Researcher: The surface this nanobody covers is a patch of strands and loops on a periplasmic chaperone from Haemophilus influenzae HK1212, mixing hydrophobic and charged side chains.

The target sequence, possibly one domain, is: MLDIPPKPSKAFLESNQNFLQFAVRSRLKFFYRPENLPMKPEEAYKMVRWQAVSNGVNVNNPTPYYLSYVSAEVNRTPLKKVRMVAPFSQAVFEGKGTHKGDKLKWYLVNDYGGDSTGEAVLQ

The starting nanobody, numbered sequentially rather than by an antibody scheme, is: EVQLVESGGGVVQPGGSLRLSCVASRIDFENVAMAWYRQTPGNQRDWLATILSDGSALYADSVKGRFTVSRDNAKNTVYLQMNSLRPEDTALYYCRDLVDKYWGQGTLVTVSS

The two are predicted to dock like this:
């Protein structure tokens, strides 16, 4: 069972119209960065799920962090359309010949000028 | 091979503004994350800002609110708009291709009264 909170309701978003306009312009990351986040960023990287799909790799971010991916590769081949993955969101990083069990290497940057690298196995 | 050419540096008074440019010679620029760094003599290069391929931007606390990074993929160019400049912003400014790990040669910014 995943302990991921649901997306904000439509009523909540409408009741905070001025704040929502600010959050949209700021790509929402200021709104969802409280001091007391439930986990460290390094632990969040390990929760990301990487799934082989027909046009590449689906990246599922079940965490409250923005994950600013710079690059990712499978079988020594760089994926394309690598991008930031918002909290509780998914994206497809494009590539050919990706299969379940393949090893993926990822590289991201954080909000403090640091970076992290890691590996995953495609589900 | 990627070449990165920075420009736009110069001498400016405190409180002034400069816009730096970095032109990249690569054909898939729209898929590349780029960053700006600066370096003073005897120190490590300090990260300032990153712009991801989708235009999302990240900033160091020291420049947040004063510097803005942007990109023009049609021109293979990344910009750093620097406002409210201070003497401590004096440095050699570099752009970097974060995917292939290339650095430019730098452009000098001097902030002095």
């Amino acid at each position: 069972m995943l302990d991921i909170p649901p997306k904000p309701s439509k009523a909540f978003l409408e009741s905070n119209q001025n704040f929502l306009q600010f959050a949209v312009r700021s790509r929402l990351k200021f709104f969802y960065r409280p001091e007391n986040l439930p986990m460290k960023p390094e632990e969040a990287y390990k929760m990301v799920r990487w799934q082989a799909v027909s046009n590449g790799v689906n990246v599922n971010n079940p965490t409250p962090y923005y994950l600013s991916y710079v690059s990712a590769e499978v079988n020594r081949t760089p994926l394309k359309k690598v991008r930031m993955v918002a909290p509780f969101s998914q994206a497809v990083f494009e590539g050919k010949g990706t299969h379940k069990g393949d090893k993926l290497k990822w590289y991201l940057v954080n909000d403090y000028g640091g970076d992290s690298t890691g590996e995953a196995v495609l589900q | 091979e990627v070449q990165l050419v920075e420009s736009g540096g110069g001498v400016v008074q405190p409180g002034g503004s400069l816009r730096l440019s970095c032109v990249a010679s690569r054909i898939d620029f729209e898929n590349v994350a780029m960053a700006w760094y600066r370096q003073t003599p005897g120190n490590q290069r300090d990260w300032l800002a990153t712009i991801l391929s989708d235009g999302s931007a990240l900033y160091a606390d020291s420049v947040k609110g004063r510097f803005t990074v942007s990109r023009d993929n049609a021109k293979n160019t990344v910009y750093l708009q620097m406002n409210s400049l201070r003497p401590e912003d004096t440095a050699l400014y570099y752009c970097r291709d974060l995917v292939d790990k290339y650095w430019g040669q730098g452009t000098l910014v001097t902030v002095s009264s």

How does it sit there?

Modeller: Binder CDR2 lies along the target loop from Val82 to Met84, while CDR1 and CDR3 meet at target Val70. The binder's framework Trp47 rests on target Asp111, Tyr112 and Gly113. All structures and binding outcomes here come from computation, not measurement. Each design is compared with the template, the best one so far.

Researcher: What does Leu52Arg do in the binder's CDR2?

Modeller: It is predicted to weaken binding. Leucine packs against target Ser68 and Met84, whereas the arginine design has no reliable pose. A long, charged side chain probably suits this partly hydrophobic spot poorly.

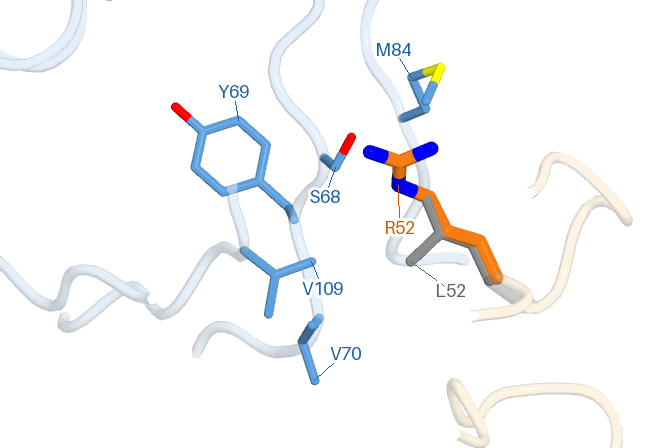
Leu52Arg overlaid on the template's pose near target Ser68, Val70 and Met84, with the old side chain gray, the new orange and target residues blue. These views use one predicted model apiece and draw its polar contacts as dashes; the text counts only contacts that most of the models share.

Researcher: And Ser53Gly, next door?

Modeller: The calculation disfavors it. Serine hydrogen-bonds to the backbone of target Val82; with glycine, the binder cannot be placed with confidence. Glycine's extra backbone freedom may loosen the loop.

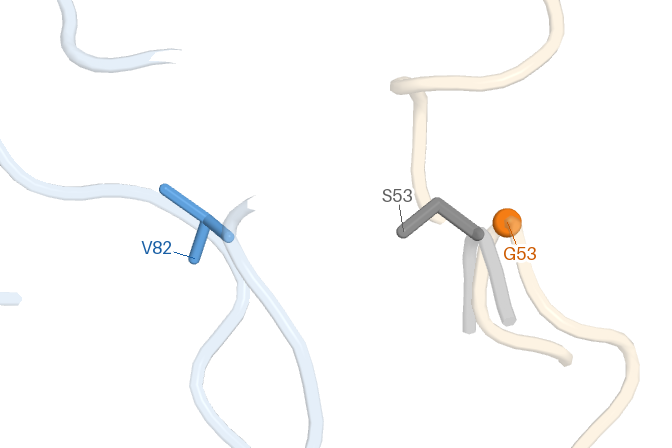
Ser53Gly overlaid on the template's pose beside target Val82.

Researcher: What about Ser56Gly, also in CDR2?

Modeller: That is expected to hurt. Serine lies against target Met84, and glycine leaves no side chain to do so, which may be why the modelled pose becomes uncertain.

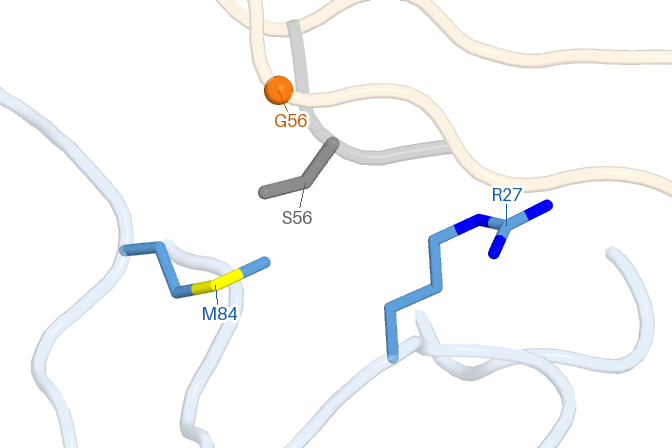
Ser56Gly with target Arg27 and Met84.

Researcher: Suppose the substitution is Ser56Asp.

Modeller: It is predicted to be deleterious. No dependable pose emerges to show whether aspartate keeps serine's contact with target Met84. A charge may be costly beside that nonpolar side chain.

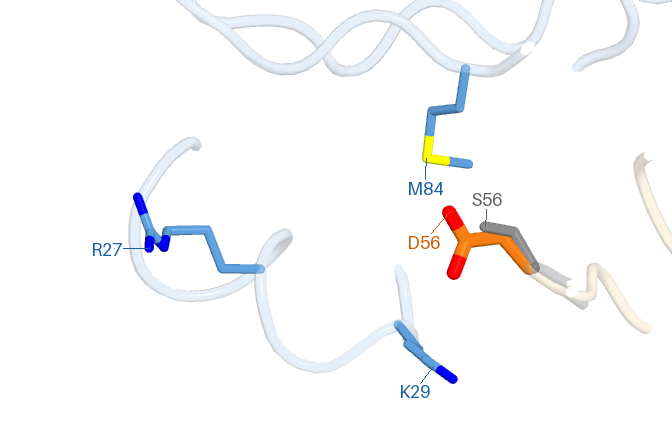
Ser56Asp with target Arg27, Lys29 and Met84.

Researcher: How does Asp54Ile fare in the same loop?

Modeller: Binding is predicted to weaken. Aspartate sits against target Arg83, and the isoleucine design finds no convincing placement. The likely cost is losing a negative charge beside a positive one.

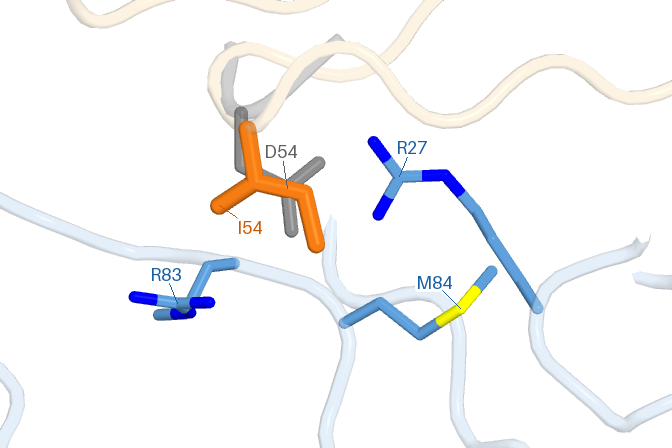
Asp54Ile overlaid on the template's pose near target Arg27, Arg83 and Met84.

Researcher: What happens with Ala33Arg in CDR1?

Modeller: It is disfavored by the calculation. Alanine's methyl group rests on target Val70, while arginine leaves the pose unresolved. There is probably too little room for so large a residue.

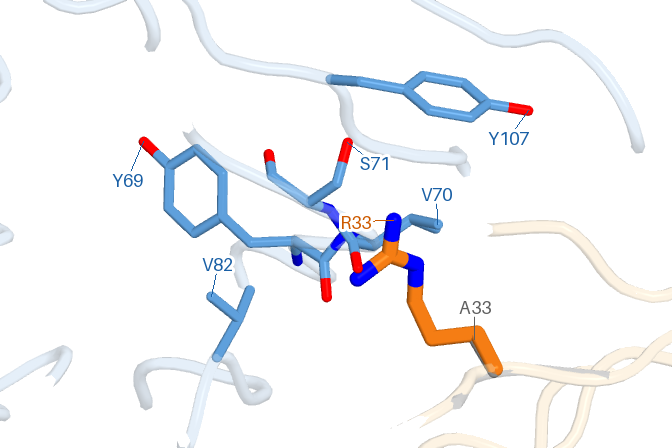
Ala33Arg overlaid on the template's pose near target Val70, Val82 and Tyr107.

Researcher: And Leu58Phe, at the end of CDR2?

Modeller: The substitution is expected to hurt. Leucine only grazes target Ser68, Met84 and Val109 through Asp111. A rigid ring might crowd them, but the phenylalanine design's pose is too uncertain to tell.

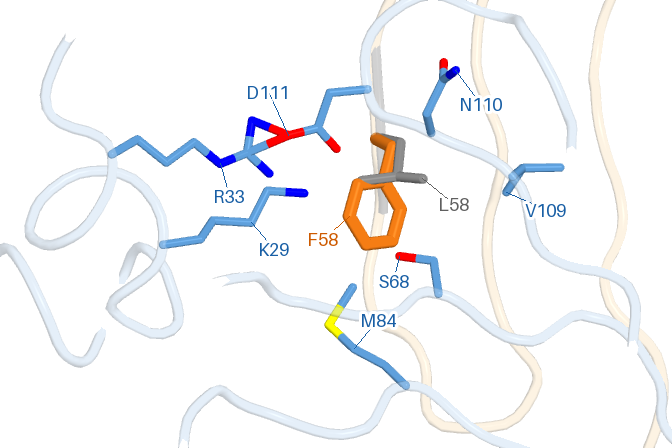
Leu58Phe overlaid on the template's pose near target Ser68, Met84, Val109 and Asp111.

Researcher: What does Leu98Asp do in CDR3?

Modeller: The prediction is weaker binding. Leucine covers target Val70, and aspartate yields no trustworthy pose. Pressing a carboxylate against valine would shed water without supplying a polar partner, a plausible penalty.

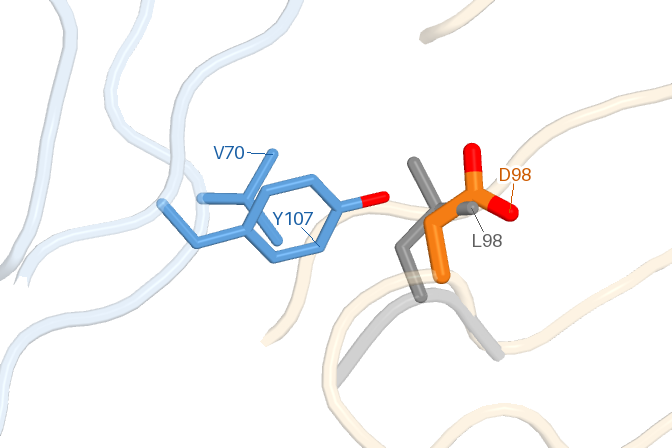
Leu98Asp overlaid on the template's pose near target Val70 and Tyr107.

Researcher: Back in CDR2, what about Ser53Lys?

Modeller: It is predicted to be deleterious. In place of serine's hydrogen bond to target Val82, there is no settled binding arrangement. Lysine may be too long, and it brings positive charge toward target Lys80 and Lys81.

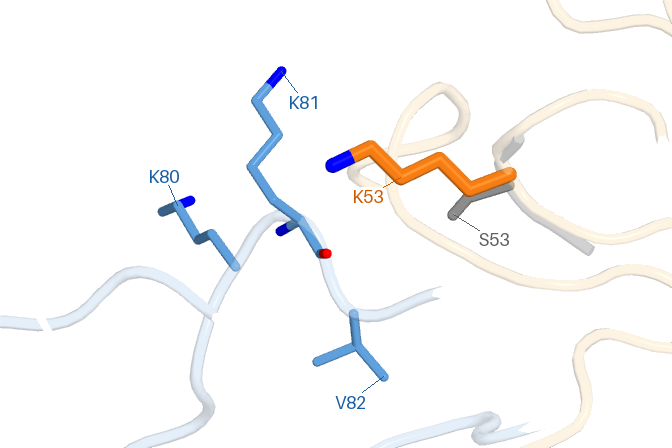
Ser53Lys overlaid on the template's pose near target Lys80, Lys81 and Val82.

Researcher: How does Ser56Asn fare?

Modeller: It is predicted to strengthen binding greatly, and this design becomes the template. Asparagine rests on target Met84 as serine does, but two hydrogen bonds appear elsewhere: binder Asn31 to the backbone of target Lys81, and binder Asp54 to the backbone of target Met84. The neutral amide may help seat the binder along that loop.

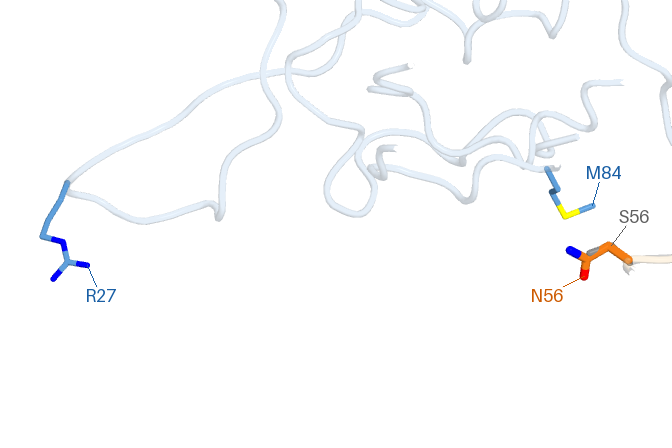
Ser56Asn with target Arg27 and Met84.

Researcher: What about Val32Ser in CDR1?

Modeller: It is expected to help, so it joins Ser56Asn in the template. Neither valine nor serine touches the target consistently, so contacts do not explain the gain. An effect on the shape of CDR1 is possible.

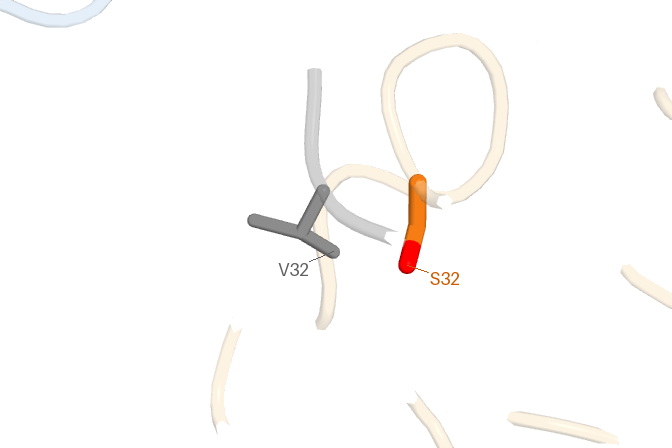
Val32Ser, with no target residue close enough to draw.

Researcher: And Asp28Glu in that loop?

Modeller: The calculation disfavors it, and aspartate stays. Both residues form a salt bridge with target Lys80, so the contact itself gives no explanation. Perhaps the longer, more flexible glutamate costs more to hold in place.

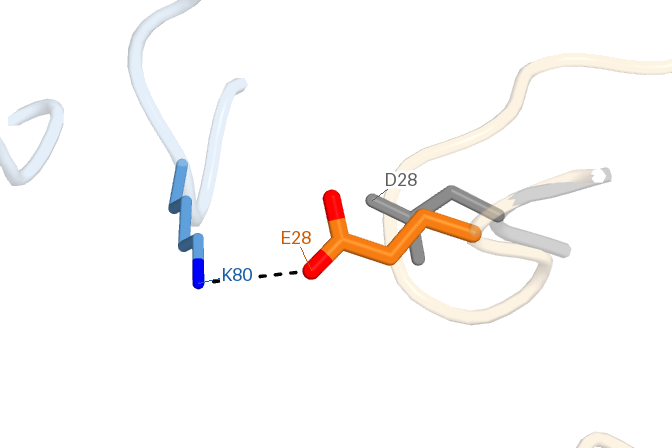
Asp28Glu with target Lys80.

Researcher: What does Ser53Ala do?

Modeller: It is predicted to be beneficial and enters the template. The hydrogen bond to target Val82 gives way to a faint touch, while binder Asp54 gains a salt bridge with target Arg83. Serine's hydroxyl thus seems dispensable here. Alanine may suit the loop by being smaller than lysine and less flexible than glycine, though those two are judged on the starting design.

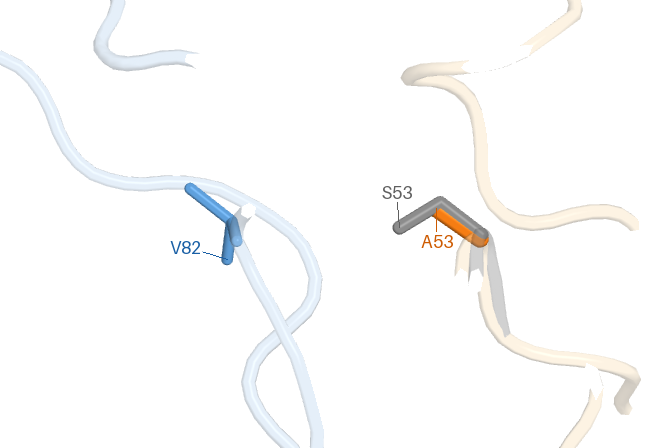
Ser53Ala with target Val82.

Researcher: How about Leu52Met?

Modeller: That is expected to hurt, so leucine remains. Methionine keeps the contact with target Ser68 but trades target Met84 for Val70. Taken with the arginine result, this suggests that leucine's compact, branched shape matters as well as its hydrophobicity.

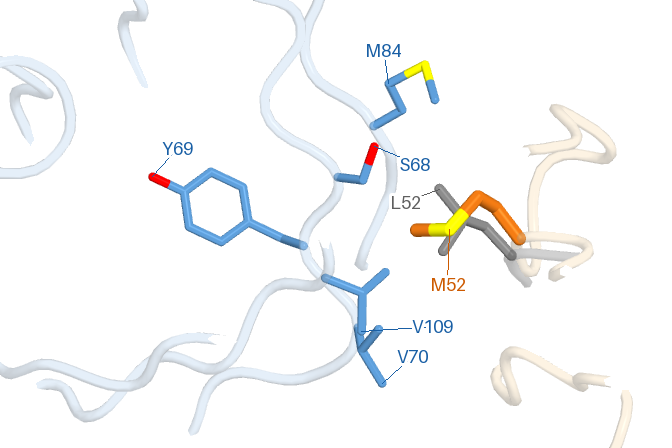
Leu52Met with target Ser68, Val70 and Met84.

Researcher: And Ala33Met?

Modeller: Binding is predicted to weaken sharply, and the template keeps alanine. Alanine fits against target Val70, but methionine leaves no credible pose. Since both a charged and a nonpolar long side chain are disfavored, size is the likely problem.

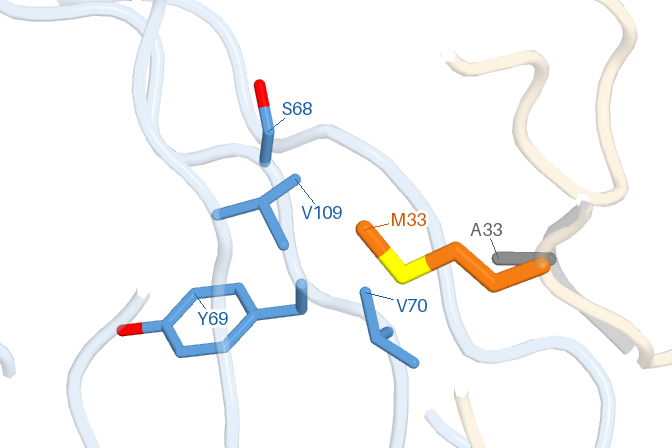
Ala33Met overlaid on the template's pose near target Ser68, Val70 and Val109.

Researcher: What happens with Asn56Asp?

Modeller: It is strongly disfavored by the calculation, so asparagine is retained. Aspartate still lies against target Met84 and has nearly the same shape, which points to its charge or the lost amide hydrogen-bond donor. That agrees with the Ser56Asp result.

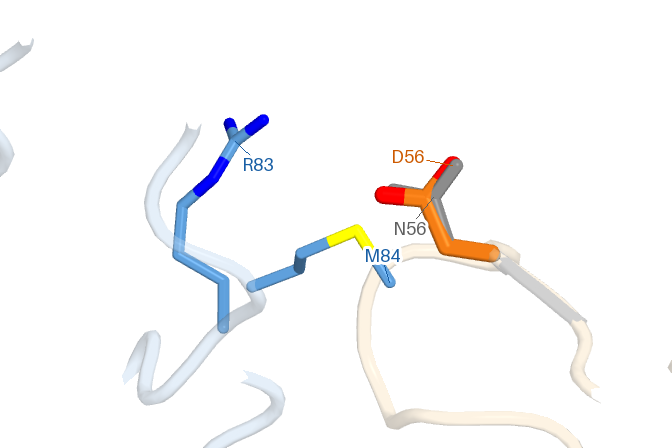
Asn56Asp with target Arg83 and Met84.

Researcher: Which design is best overall?

Modeller: The one carrying Val32Ser/Ser53Ala/Ser56Asn. It is predicted to bind far more strongly than the start, and its interface is modelled with confidence.

Its sequence is: EVQLVESGGGVVQPGGSLRLSCVASRIDFENSAMAWYRQTPGNQRDWLATILADGNALYADSVKGRFTVSRDNAKNTVYLQMNSLRPEDTALYYCRDLVDKYWGQGTLVTVSS

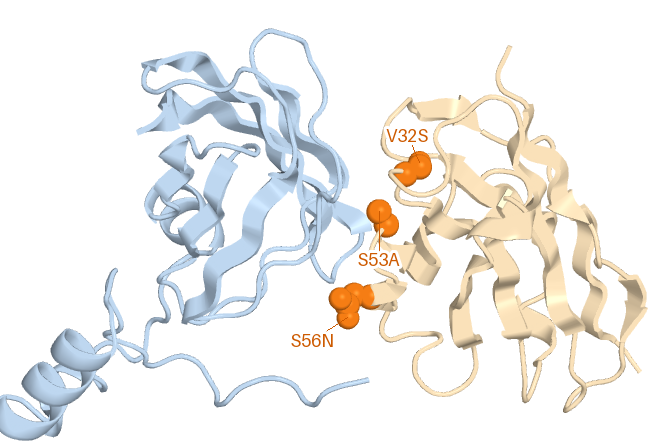
The whole final complex, with the target pale blue, the binder pale orange and the side chains at Val32Ser/Ser53Ala/Ser56Asn as orange spheres.

Researcher: So what does this target want from a binder?

Modeller: The predictions favor close-fitting nonpolar side chains at the hydrophobic spots: binder Ala33 and Leu98 on target Val70, and binder Leu52 on target Ser68 and Met84.

Along the target's basic loop, they favor binder Asp28 paired with target Lys80 and binder Asp54 with target Arg83. Binder Asn31 and Asp54 also hydrogen-bond to that loop's backbone. Binder position 56 does best with neutral asparagine against target Met84, position 53 with a small alanine, and position 32 with serine, for unclear reasons. Binder Trp47 on target Asp111 through Gly113, and binder Lys101 hydrogen-bonded to target Tyr107, complete the modelled interface, though neither is varied.

On the binder, the predictions argue against long side chains at 33 and 53, glycine at 53 or 56, and new charges at 52, 56 or 98. They also disfavor isoleucine at 54 and even conservative swaps to glutamate at 28, methionine at 52 or phenylalanine at 58.